Target, a DUF1330 domain-containing protein: MKGYWVAFVDVHDKDQYQNYLDLAPEALKKYGATMLSRGEEVTTIEGFSKAPDRAVVFEFESYEKALACYRSPEYQHARQQREGCSFAHILIMKGLN

Starting antibody Fv: VH: EVQLVQSGAEVKKPGASVKVSCKASGYIFTFYMIHWVRQAPGQGLEWIGGIYPYSGRTFYRRKFQGRVTMTADTSTSTVYMELSSLRSEDTAVYYCARIDVALRGFHYWGQGTLVTVSS VL: DVQVTQSPSSLSASVGDRVTITCRSSESVVTLGGFNILSWYLHKPGKAPQLLIYEASNRASGVPDRFSGSGSGTDFTLTISSLQPEDFATYYCQQNYYTPPTFGQGTKVEIK

Predicted structure:
Amino acid sequence: MKGYWVAFVDVHDKDQYQNYLDLAPEALKKYGATMLSRGEEVTTIEGFSKAPDRAVVFEFESYEKALACYRSPEYQHARQQREGCSFAHILIMKGLN
Amino acid sequence: EVQLVQSGAEVKKPGASVKVSCKASGYIFTFYMIHWVRQAPGQGLEWIGGIYPYSGRTFYRRKFQGRVTMTADTSTSTVYMELSSLRSEDTAVYYCARIDVALRGFHYWGQGTLVTVSS
Amino acid sequence: DVQVTQSPSSLSASVGDRVTITCRSSESVVTLGGFNILSWYLHKPGKAPQLLIYEASNRASGVPDRFSGSGSGTDFTLTISSLQPEDFATYYCQQNYYTPPTFGQGTKVEIK
């Protein structure tokens, strides 16, 4: 069964957030992430107090791979770069079948 | 369990420097920023800055820019905060602290290090 | 920097009293998910600060029910429903949505 990583992010400092963007793709690619959406046109419908500055959906070959990616040294070190300049909301869920 | 253990009390003269250590254990050291907070006598808590141990990147409150230097030694899981050009108003208890990601707050604190600046 | 202002600066109270402390942030600290990134701490001389409330209203593990937090956006309140002898301390609110994280100036709760 596939794994899905869904994230919505408030970005407070775009220049510093770029440091995260420089590192995160390699960490995500190492664990087989495929980007399904980069949130190019986002409409908030319910439950959001404001629109996210970034939205992304990644697909992984499994739920366990998505979790392993988040917990990896590579991703955790990238995540440090967005700490203090952004606020992320991330969940990981199992796909069907 | 997460623990932060700091170096002992220091007495310094004005104009000197002090270097306080904070040794971390119970978690993967390079995954989390270490912050420094102080309290001067009769004053409130004041954030000084923090360090990302993996990259060595630092963030300092503007008030301390130019006088504070933070470093990390990943081989010993220890961060250091050095404050230079000490003044009497730098007399305070200095804490290292770490945020708990789920709580989004400073849940883990060192025991504190008293730094006294006197003639 | 985001300013965080507490009121009052100090108060005197008796065991059993209801105590209310307010905190105002100069900027909204609400995330896109509706979470208020505002914390409350208890601090006693000679001890490290203790996290009491996170995300405006959630008690940290081991914190008694008499402590509660409320508010949203810029205005927040810590309430101690029935003050106990161990609650005489200084209380701080703190926003951690923006960098630098900033503390209020503190509210000293003293025995009457």
């Amino acid at each position: 069964m596939k794994g899905y990583w869904v994230a919505f992010v408030d970005v407070h400092d775009k220049d510093q957030y770029q440091n995260y963007l420089d590192l995160a793709p390699e960490a995500l690619k190492k664990y087989g992430a495929t980007m399904l959406s980069r949130g190019e046109e986002v409409t908030t419908i319910e439950g959001f107090s404001k629109a996210p500055d970034r939205a992304v959906v990644f697909e992984f070959e499994s739920y366990e791979k998505a979790l392993a990616c988040y917990r990896s040294p590579e991703y955790q070190h990238a995540r440090q770069q967005r700490e203090g300049c952004s606020f992320a909301h991330i969940l990981i869920m199992k796909g069907l079948n | 369990e997460v623990q932060l253990v700091q170096s002992g009390a220091e007495v310094k003269k004005p104009g000197a420097s002090v270097k306080v250590s904070c040794k971390a254990s119970g978690y993967i050291f390079t995954f989390y920023m270490i912050h420094w907070v102080r309290q001067a006598p009769g004053q409130g808590l004041e954030w000084i800055g923090g360090i990302y141990p993996y990259s060595g990147r630092t963030f300092y409150r503007r008030k301390f820019q130019g006088r504070v230097t933070m470093t990390a030694d990943t081989s010993t899981s220890t961060v250091y905060m050095e404050l230079s050009s000490l003044r009497s108003e730098d007399t305070a208890v200095y804490y290292c602290a770490r945020i708990d990601v789920a709580l989004r707050g400073f849940h883990y604190w060192g025991q504190g290090t008293l730094v006294t600046v006197s003639s | 920097d985001v300013q965080v202002t507490q009121s009052p600066s100090s108060l005197s109270a008796s065991v059993g009293d209801r105590v209310t402390i307010t905190c105002r942030s100069s900027e909204s600290v609400v995330t896109l998910g509706g979470f208020n990134i505002l914390s409350w701490y208890l601090h006693k001389p000679g001890k490290a600060p203790q996290l009491l409330i996170y995300e405006a209203s959630n008690r940290a593990s081991g914190v008694p029910d008499r402590f509660s937090g409320s508010g949203s956006g810029t205005d927040f309140t810590l309430t101690i429903s029935s003050l106990q002898p161990e609650d005489f301390a200084t209380y701080y609110c703190q926003q951690n949505y923006y960098t630098p994280p900033t503390f209020g100036q503190g509210t000293k709760v003293e025995i009457k």

The site has two sides. The heavy chain (HC) mostly meets the target's helices, around Pro73, Gln76, His77, Gln80 and Gln81. The light chain (LC) covers the target's strand residues Asp10, Phe87 and His89 and loop residues including His12, Ser49 and Lys50. Numbering runs sequentially along each chain and follows no antibody scheme. Every structure and binding effect here is computed rather than measured. Each trial is compared with the baseline, the best design so far.

Q: Is a variant with HC phenylalanine 31 to tryptophan, HC tyrosine 54 to asparagine, LC threonine 31 to asparagine and LC leucine 32 to methionine predicted to lose affinity?

A: Yes, predicted affinity is lost. In the baseline, both HC rings rest on target His77, LC Thr31 hydrogen-bonds to target His89, and LC Leu32 nestles among target Phe8, Phe48 and Pro52. The variant cannot be placed reliably, so its contacts are unknown. The starting design stays the baseline.

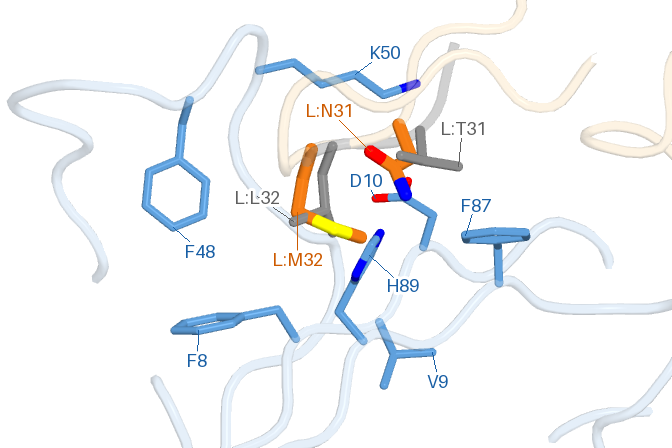
LC leucine 32 to methionine and threonine 31 to asparagine, with old side chains gray, new ones orange and target residues, including Phe8, Phe48 and His89, blue. Throughout, dashed lines are the polar contacts of just the one model drawn; the text goes by what most predictions agree on, which may be fewer bonds.

Q: Would HC phenylalanine 31 to isoleucine with HC arginine 57 to lysine make modelled binding weaker or stronger?

A: Weaker, the model suggests. HC Phe31, in CDR-H1, lies against target Pro73, Gln76 and His77, while HC Arg57 hydrogen-bonds to target Gln81. Keeping hydrophobicity and charge may not suffice when shape changes, though the new pose is too uncertain to tell.

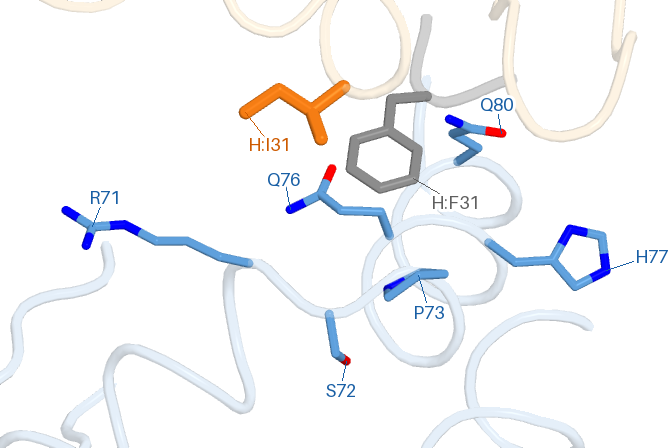
HC phenylalanine 31 to isoleucine beside target Pro73, Gln76 and His77.

Q: In which direction does LC tyrosine 97 to lysine push predicted binding?

A: Downward. This CDR-L3 tyrosine hydrogen-bonds to target Asp10, His12 and Lys50 and leans on target Phe87. The new contacts are unresolved, but lysine plausibly suffers from lacking a ring and bringing positive charge near target Lys50.

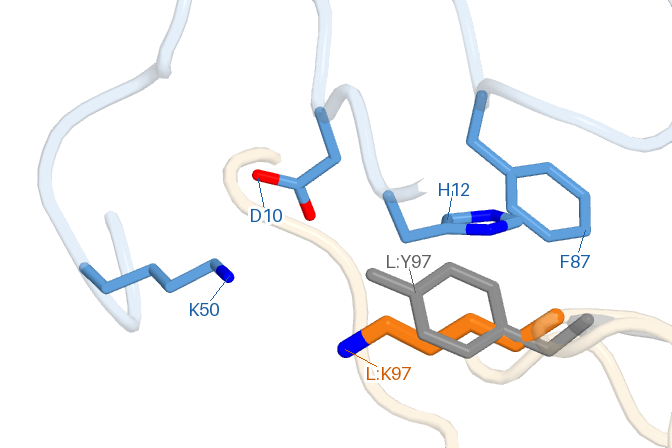
LC tyrosine 97 to lysine among target Asp10, His12, Lys50 and Phe87.

Q: Is HC arginine 104 to phenylalanine with LC tyrosine 97 to phenylalanine a predicted upgrade for binding?

A: No, it's a predicted downgrade. Both original residues touch target Phe87. Phenylalanine at LC 97 keeps the ring but lacks the hydrogen-bonding hydroxyl. That may matter, although with no dependable pose the CDR-H3 mutation is equally suspect.

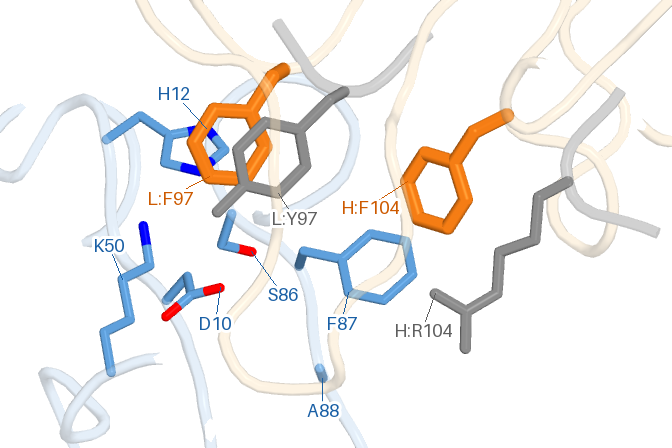
LC tyrosine 97 and HC arginine 104, each changed to phenylalanine, near target Asp10, His12 and Phe87.

Q: Does LC tyrosine 97 to asparagine rate as positive, negative or null for computed affinity?

A: Negative, most likely. Asparagine is polar but probably too short to span target Asp10, His12, Lys50 and Phe87 as tyrosine does. Its placement is uncertain, but a loss with a neutral residue suggests that charge is not the only concern here.

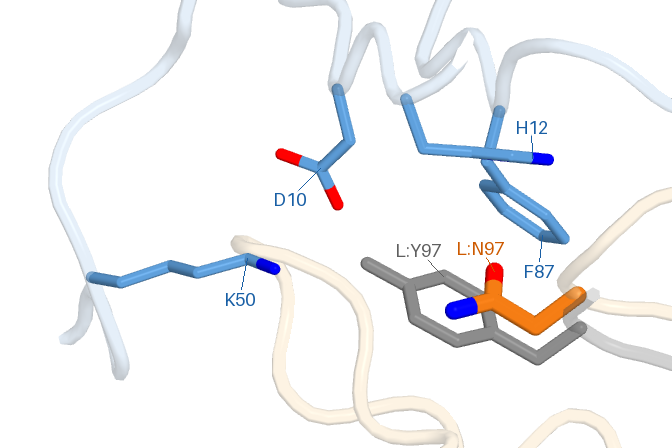
LC tyrosine 97 to asparagine among target Asp10, His12, Lys50 and Phe87.

Q: Is a variant with HC phenylalanine 31 to lysine, HC arginine 104 to tryptophan, LC threonine 31 to tyrosine and LC leucine 32 to tyrosine expected to lose affinity?

A: Yes, a loss is expected. In the baseline, CDR-L1 sits close enough to bond backbone to backbone with target Ser49. Two tyrosines might crowd it, and HC 31 also gives up its ring, but no trustworthy pose emerges to test either idea.

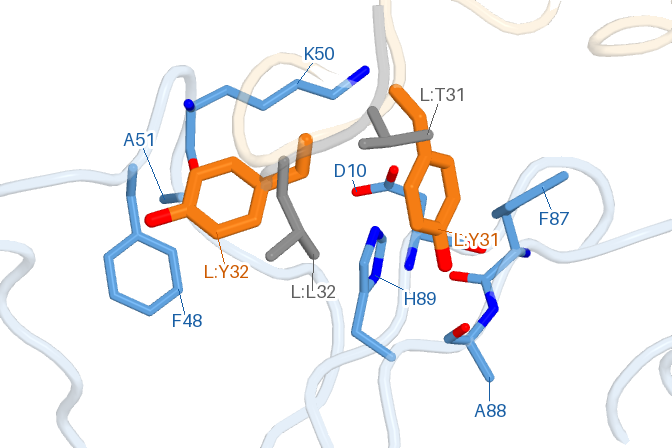
LC threonine 31 and leucine 32, each changed to tyrosine, overlaid on the baseline pose near target Phe48, Phe87 and His89.

Q: Would HC methionine 33 to lysine with HC tyrosine 54 to histidine make modelled binding weaker or stronger?

A: Weaker, by prediction. HC Met33 only grazes target Glu83, and HC Tyr54 rests on target His77. Lysine could in principle pair with that glutamate, but the variant's geometry is unsettled and the two mutations bring no net benefit.

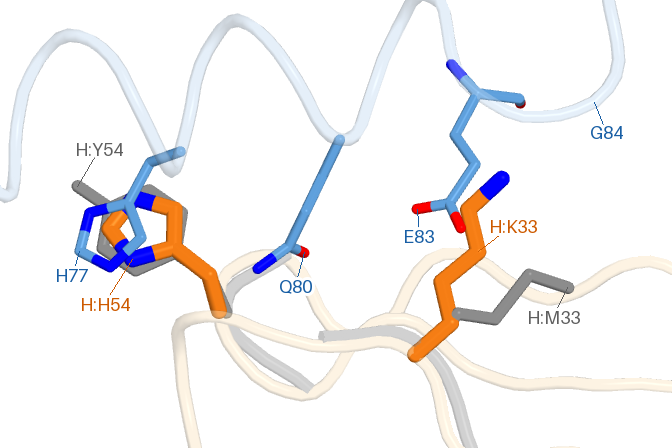
HC tyrosine 54 to histidine and methionine 33 to lysine, overlaid on the baseline pose near target His77 and Glu83.

Q: In which direction does HC phenylalanine 31 to tryptophan with HC arginine 104 to serine push predicted binding?

A: Downward. Tryptophan may fit the target's Pro73 to His77 stretch less well, and serine may fall short of target Phe87, which arginine reaches. Both ideas rest on the old contacts, since the new ones are unclear.

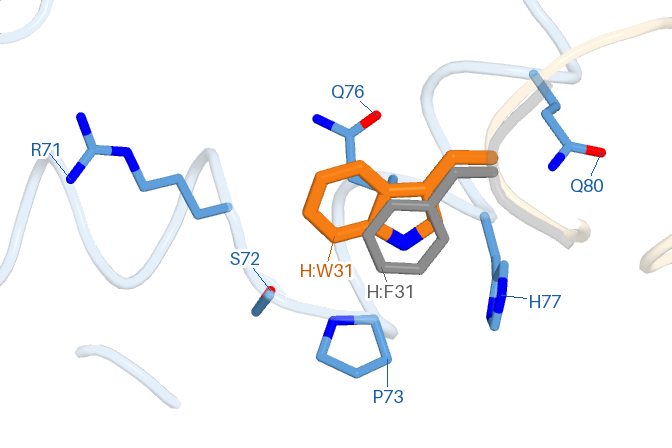
HC phenylalanine 31 to tryptophan, overlaid on the baseline pose near target Pro73, Gln76 and His77.

Q: Is HC phenylalanine 31 to threonine with LC asparagine 96 to methionine a predicted upgrade for binding?

A: No, it's a predicted downgrade. Threonine offers the target helix much less surface than phenylalanine, while LC Asn96 merely brushes target Phe87. The missing ring is a plausible cause, though the variant has no reliable structure and methionine could also contribute.

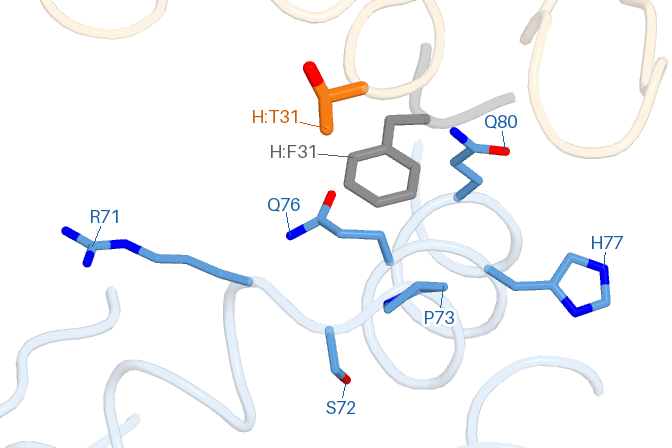
HC phenylalanine 31 to threonine beside target Pro73, Gln76 and His77.

Q: Does LC threonine 31 to valine with LC tyrosine 97 to phenylalanine rate as positive, negative or null for computed affinity?

A: Negative, most likely. Each mutation roughly preserves shape while removing a hydroxyl. In the baseline, LC Thr31 hydrogen-bonds to target His89, and LC Tyr97 to target Asp10, His12 and Lys50. Even without a clear pose, this suggests that at least one hydroxyl matters.

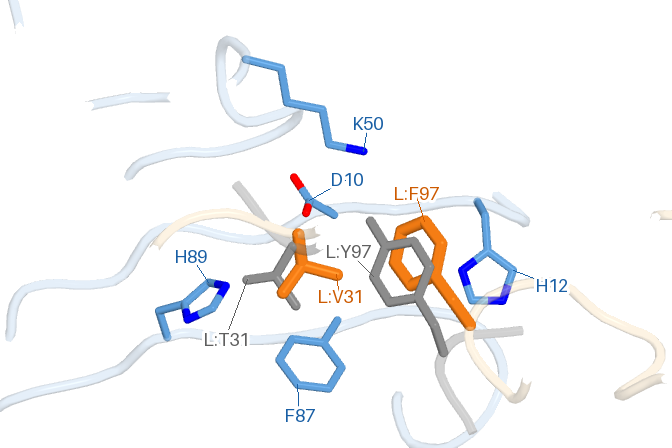
LC tyrosine 97 to phenylalanine and threonine 31 to valine near target Asp10, His12, Lys50 and His89.

Q: Is a variant with HC phenylalanine 31 to arginine, LC threonine 31 to valine, LC leucine 32 to aspartate and LC glycine 33 to leucine predicted to lose affinity?

A: Yes, predicted affinity is lost. LC Leu32 contacts target Asp10, which might repel an aspartate, and LC Gly33 skims target Ser49 and His89, where bulk might interfere. A ring and a hydroxyl disappear too, and the uncertain complex cannot separate these effects.

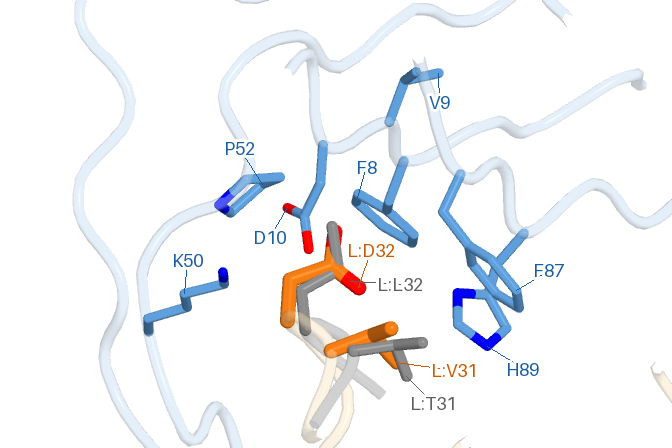
LC leucine 32 to aspartate and threonine 31 to valine near target Asp10, Lys50 and His89.

Q: Would HC tyrosine 54 to methionine with HC serine 55 to alanine make modelled binding weaker or stronger?

A: Weaker, the model suggests. CDR-H2 gives up a ring against target His77 and a hydroxyl near target Gln81. Flexible methionine may replace a flat ring poorly, though where it settles is unknown.

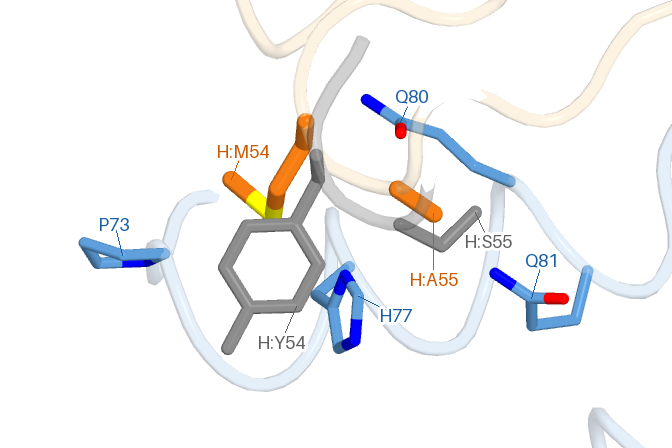
HC tyrosine 54 to methionine and serine 55 to alanine near target His77, Gln80 and Gln81.

Q: In which direction does HC threonine 30 to histidine with HC arginine 57 to threonine push predicted binding?

A: Downward, so the starting design remains the baseline. HC Thr30 hydrogen-bonds to target His77, and HC Arg57 to target Gln81. Changing side-chain lengths could break either bond, but the new arrangement is not dependably modelled.

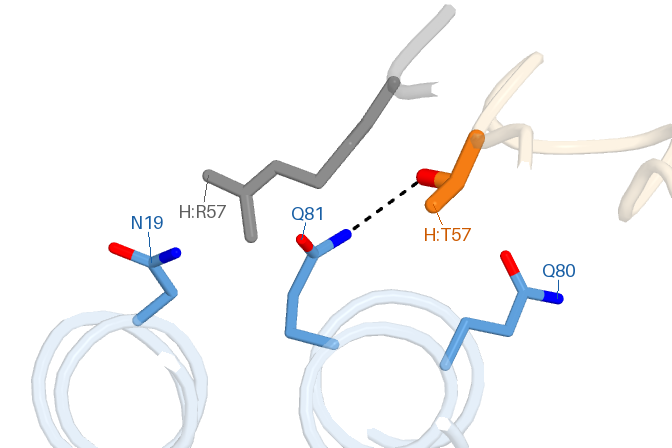
HC arginine 57 to threonine near target Asn19, Gln80 and Gln81.

Q: Is LC glycine 34 to histidine a predicted upgrade for binding?

A: Yes, it's a large predicted upgrade, and it becomes the baseline. Glycine hardly reaches target Ser49. Histidine lies against target Phe48 and Ser49 and hydrogen-bonds to the target backbone at Gly47 and Ser49, which probably secures CDR-L1 to that loop. Elsewhere, HC Tyr52 gains packing and a hydrogen bond with target Gln16, while LC Leu32 loses one bond to target Ser49 and LC Thr99 its packing on target Gly84.

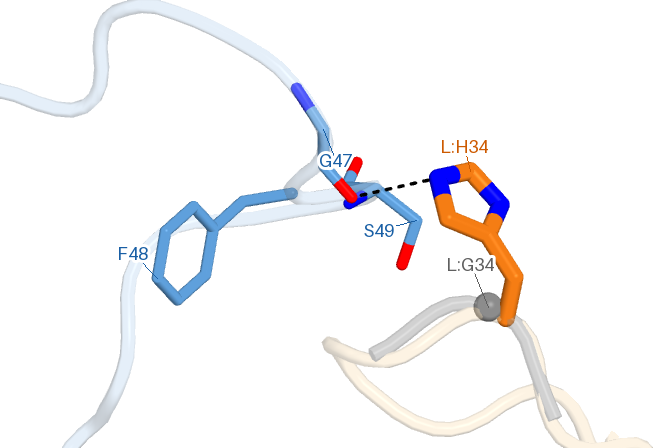
LC glycine 34 to histidine beside target Gly47, Phe48 and Ser49.

Q: Does HC tyrosine 32 to phenylalanine with LC valine 30 to isoleucine rate as positive, negative or null for computed affinity?

A: Negative, most likely, and neither mutation is kept. The LC Val30 backbone hydrogen-bonds to target Lys50, whereas isoleucine only skims target Ser49 and Lys50. HC 32 makes little contact either way. HC Tyr52 and Arg57 also let go of target Gln16 and Asn19, respectively. These losses may outweigh contacts gained at target Gln80 and Gly84.

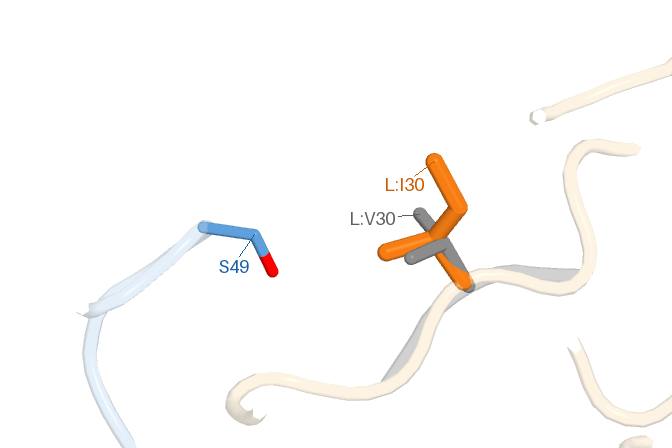
LC valine 30 to isoleucine beside target Ser49.

Q: Is a variant with LC leucine 32 to serine and LC phenylalanine 35 to glutamine expected to lose affinity?

A: No, it gains predicted affinity, and both mutations join the baseline. Serine gives up leucine's packing on target Phe8, Val9, Phe48 and His89, but stays against target Lys50 and Pro52, keeps the backbone bonds and adds a side-chain hydrogen bond to target Asp10. Glutamine trades ring packing on target His89 for a hydrogen bond. This patch seems to welcome polar partners, though neither mutation can be credited alone.

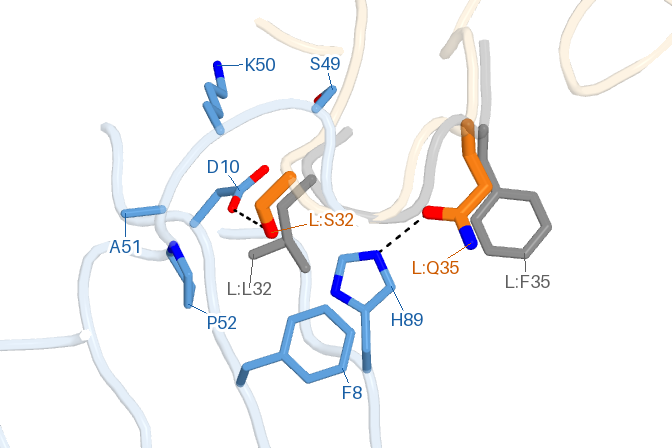
LC leucine 32 to serine and phenylalanine 35 to glutamine near target Asp10, Lys50, Pro52 and His89.

Q: Would HC tyrosine 52 to alanine, HC serine 55 to asparagine, HC valine 101 to glutamate and LC histidine 34 to glycine together make modelled binding weaker or stronger?

A: Stronger, by prediction, and all four are kept. HC Ala52 still touches target Gln80 but lacks tyrosine's contacts with target Gln16, Gln81 and Glu83. HC Asn55 hydrogen-bonds to target Gln81, as serine does in the baseline. HC Glu101, like valine, only grazes target Arg79, though charge attraction might help. LC Gly34 surrenders histidine's hold on target Phe48 and Ser49, and LC Thr31 loses its backbone bond to that serine. These contacts do not explain the gain.

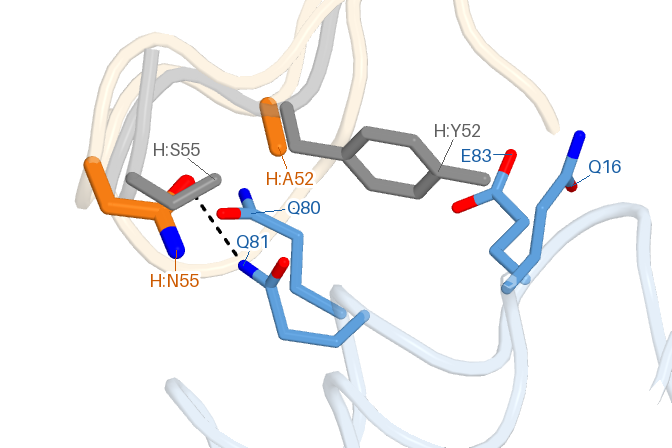
HC tyrosine 52 to alanine and serine 55 to asparagine near target Gln16, Gln80, Gln81 and Glu83.

This last variant ranks best overall: VH: EVQLVQSGAEVKKPGASVKVSCKASGYIFTFYMIHWVRQAPGQGLEWIGGIAPYNGRTFYRRKFQGRVTMTADTSTSTVYMELSSLRSEDTAVYYCARIDEALRGFHYWGQGTLVTVSS VL: DVQVTQSPSSLSASVGDRVTITCRSSESVVTSGGQNILSWYLHKPGKAPQLLIYEASNRASGVPDRFSGSGSGTDFTLTISSLQPEDFATYYCQQNYYTPPTFGQGTKVEIK

It has a confidently modelled interface and is predicted to bind far better than the start. It carries HC Ala52, Asn55 and Glu101 and LC Ser32 and Gln35, with LC 34 back at glycine.

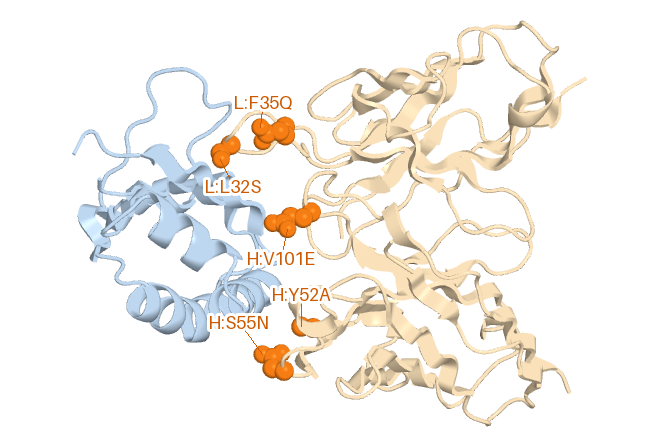
The final complex, with the target pale blue, the binder pale orange and side chains that differ from the start as orange spheres.

On the target's strands and loops, the predictions favor well-placed hydrogen bonds backed by packing. The clearest case is LC Tyr97, which offers both a ring and a hydroxyl to the patch of target Asp10, His12, Lys50 and Phe87. LC Ser32 and Gln35 are favored as a pair facing target Asp10 and His89, with LC Thr31 alongside and HC Arg104 reaching target Phe87. Histidine at LC 34 helps greatly as a single mutation, though the best design does without it.

On the helices, the predictions favor HC Thr30 and the rings of HC Phe31 and Tyr54 around target His77, with a polar HC 55 facing target Gln81, while HC 52 can be small. These preferences are less certain because they come from combined mutations. The predictions argue against lysine or asparagine at LC 97 and, more tentatively, against replacing HC Phe31 or Tyr54, removing the hydroxyls at LC 31 and 97, or putting a bulky ring or an acid at LC 32.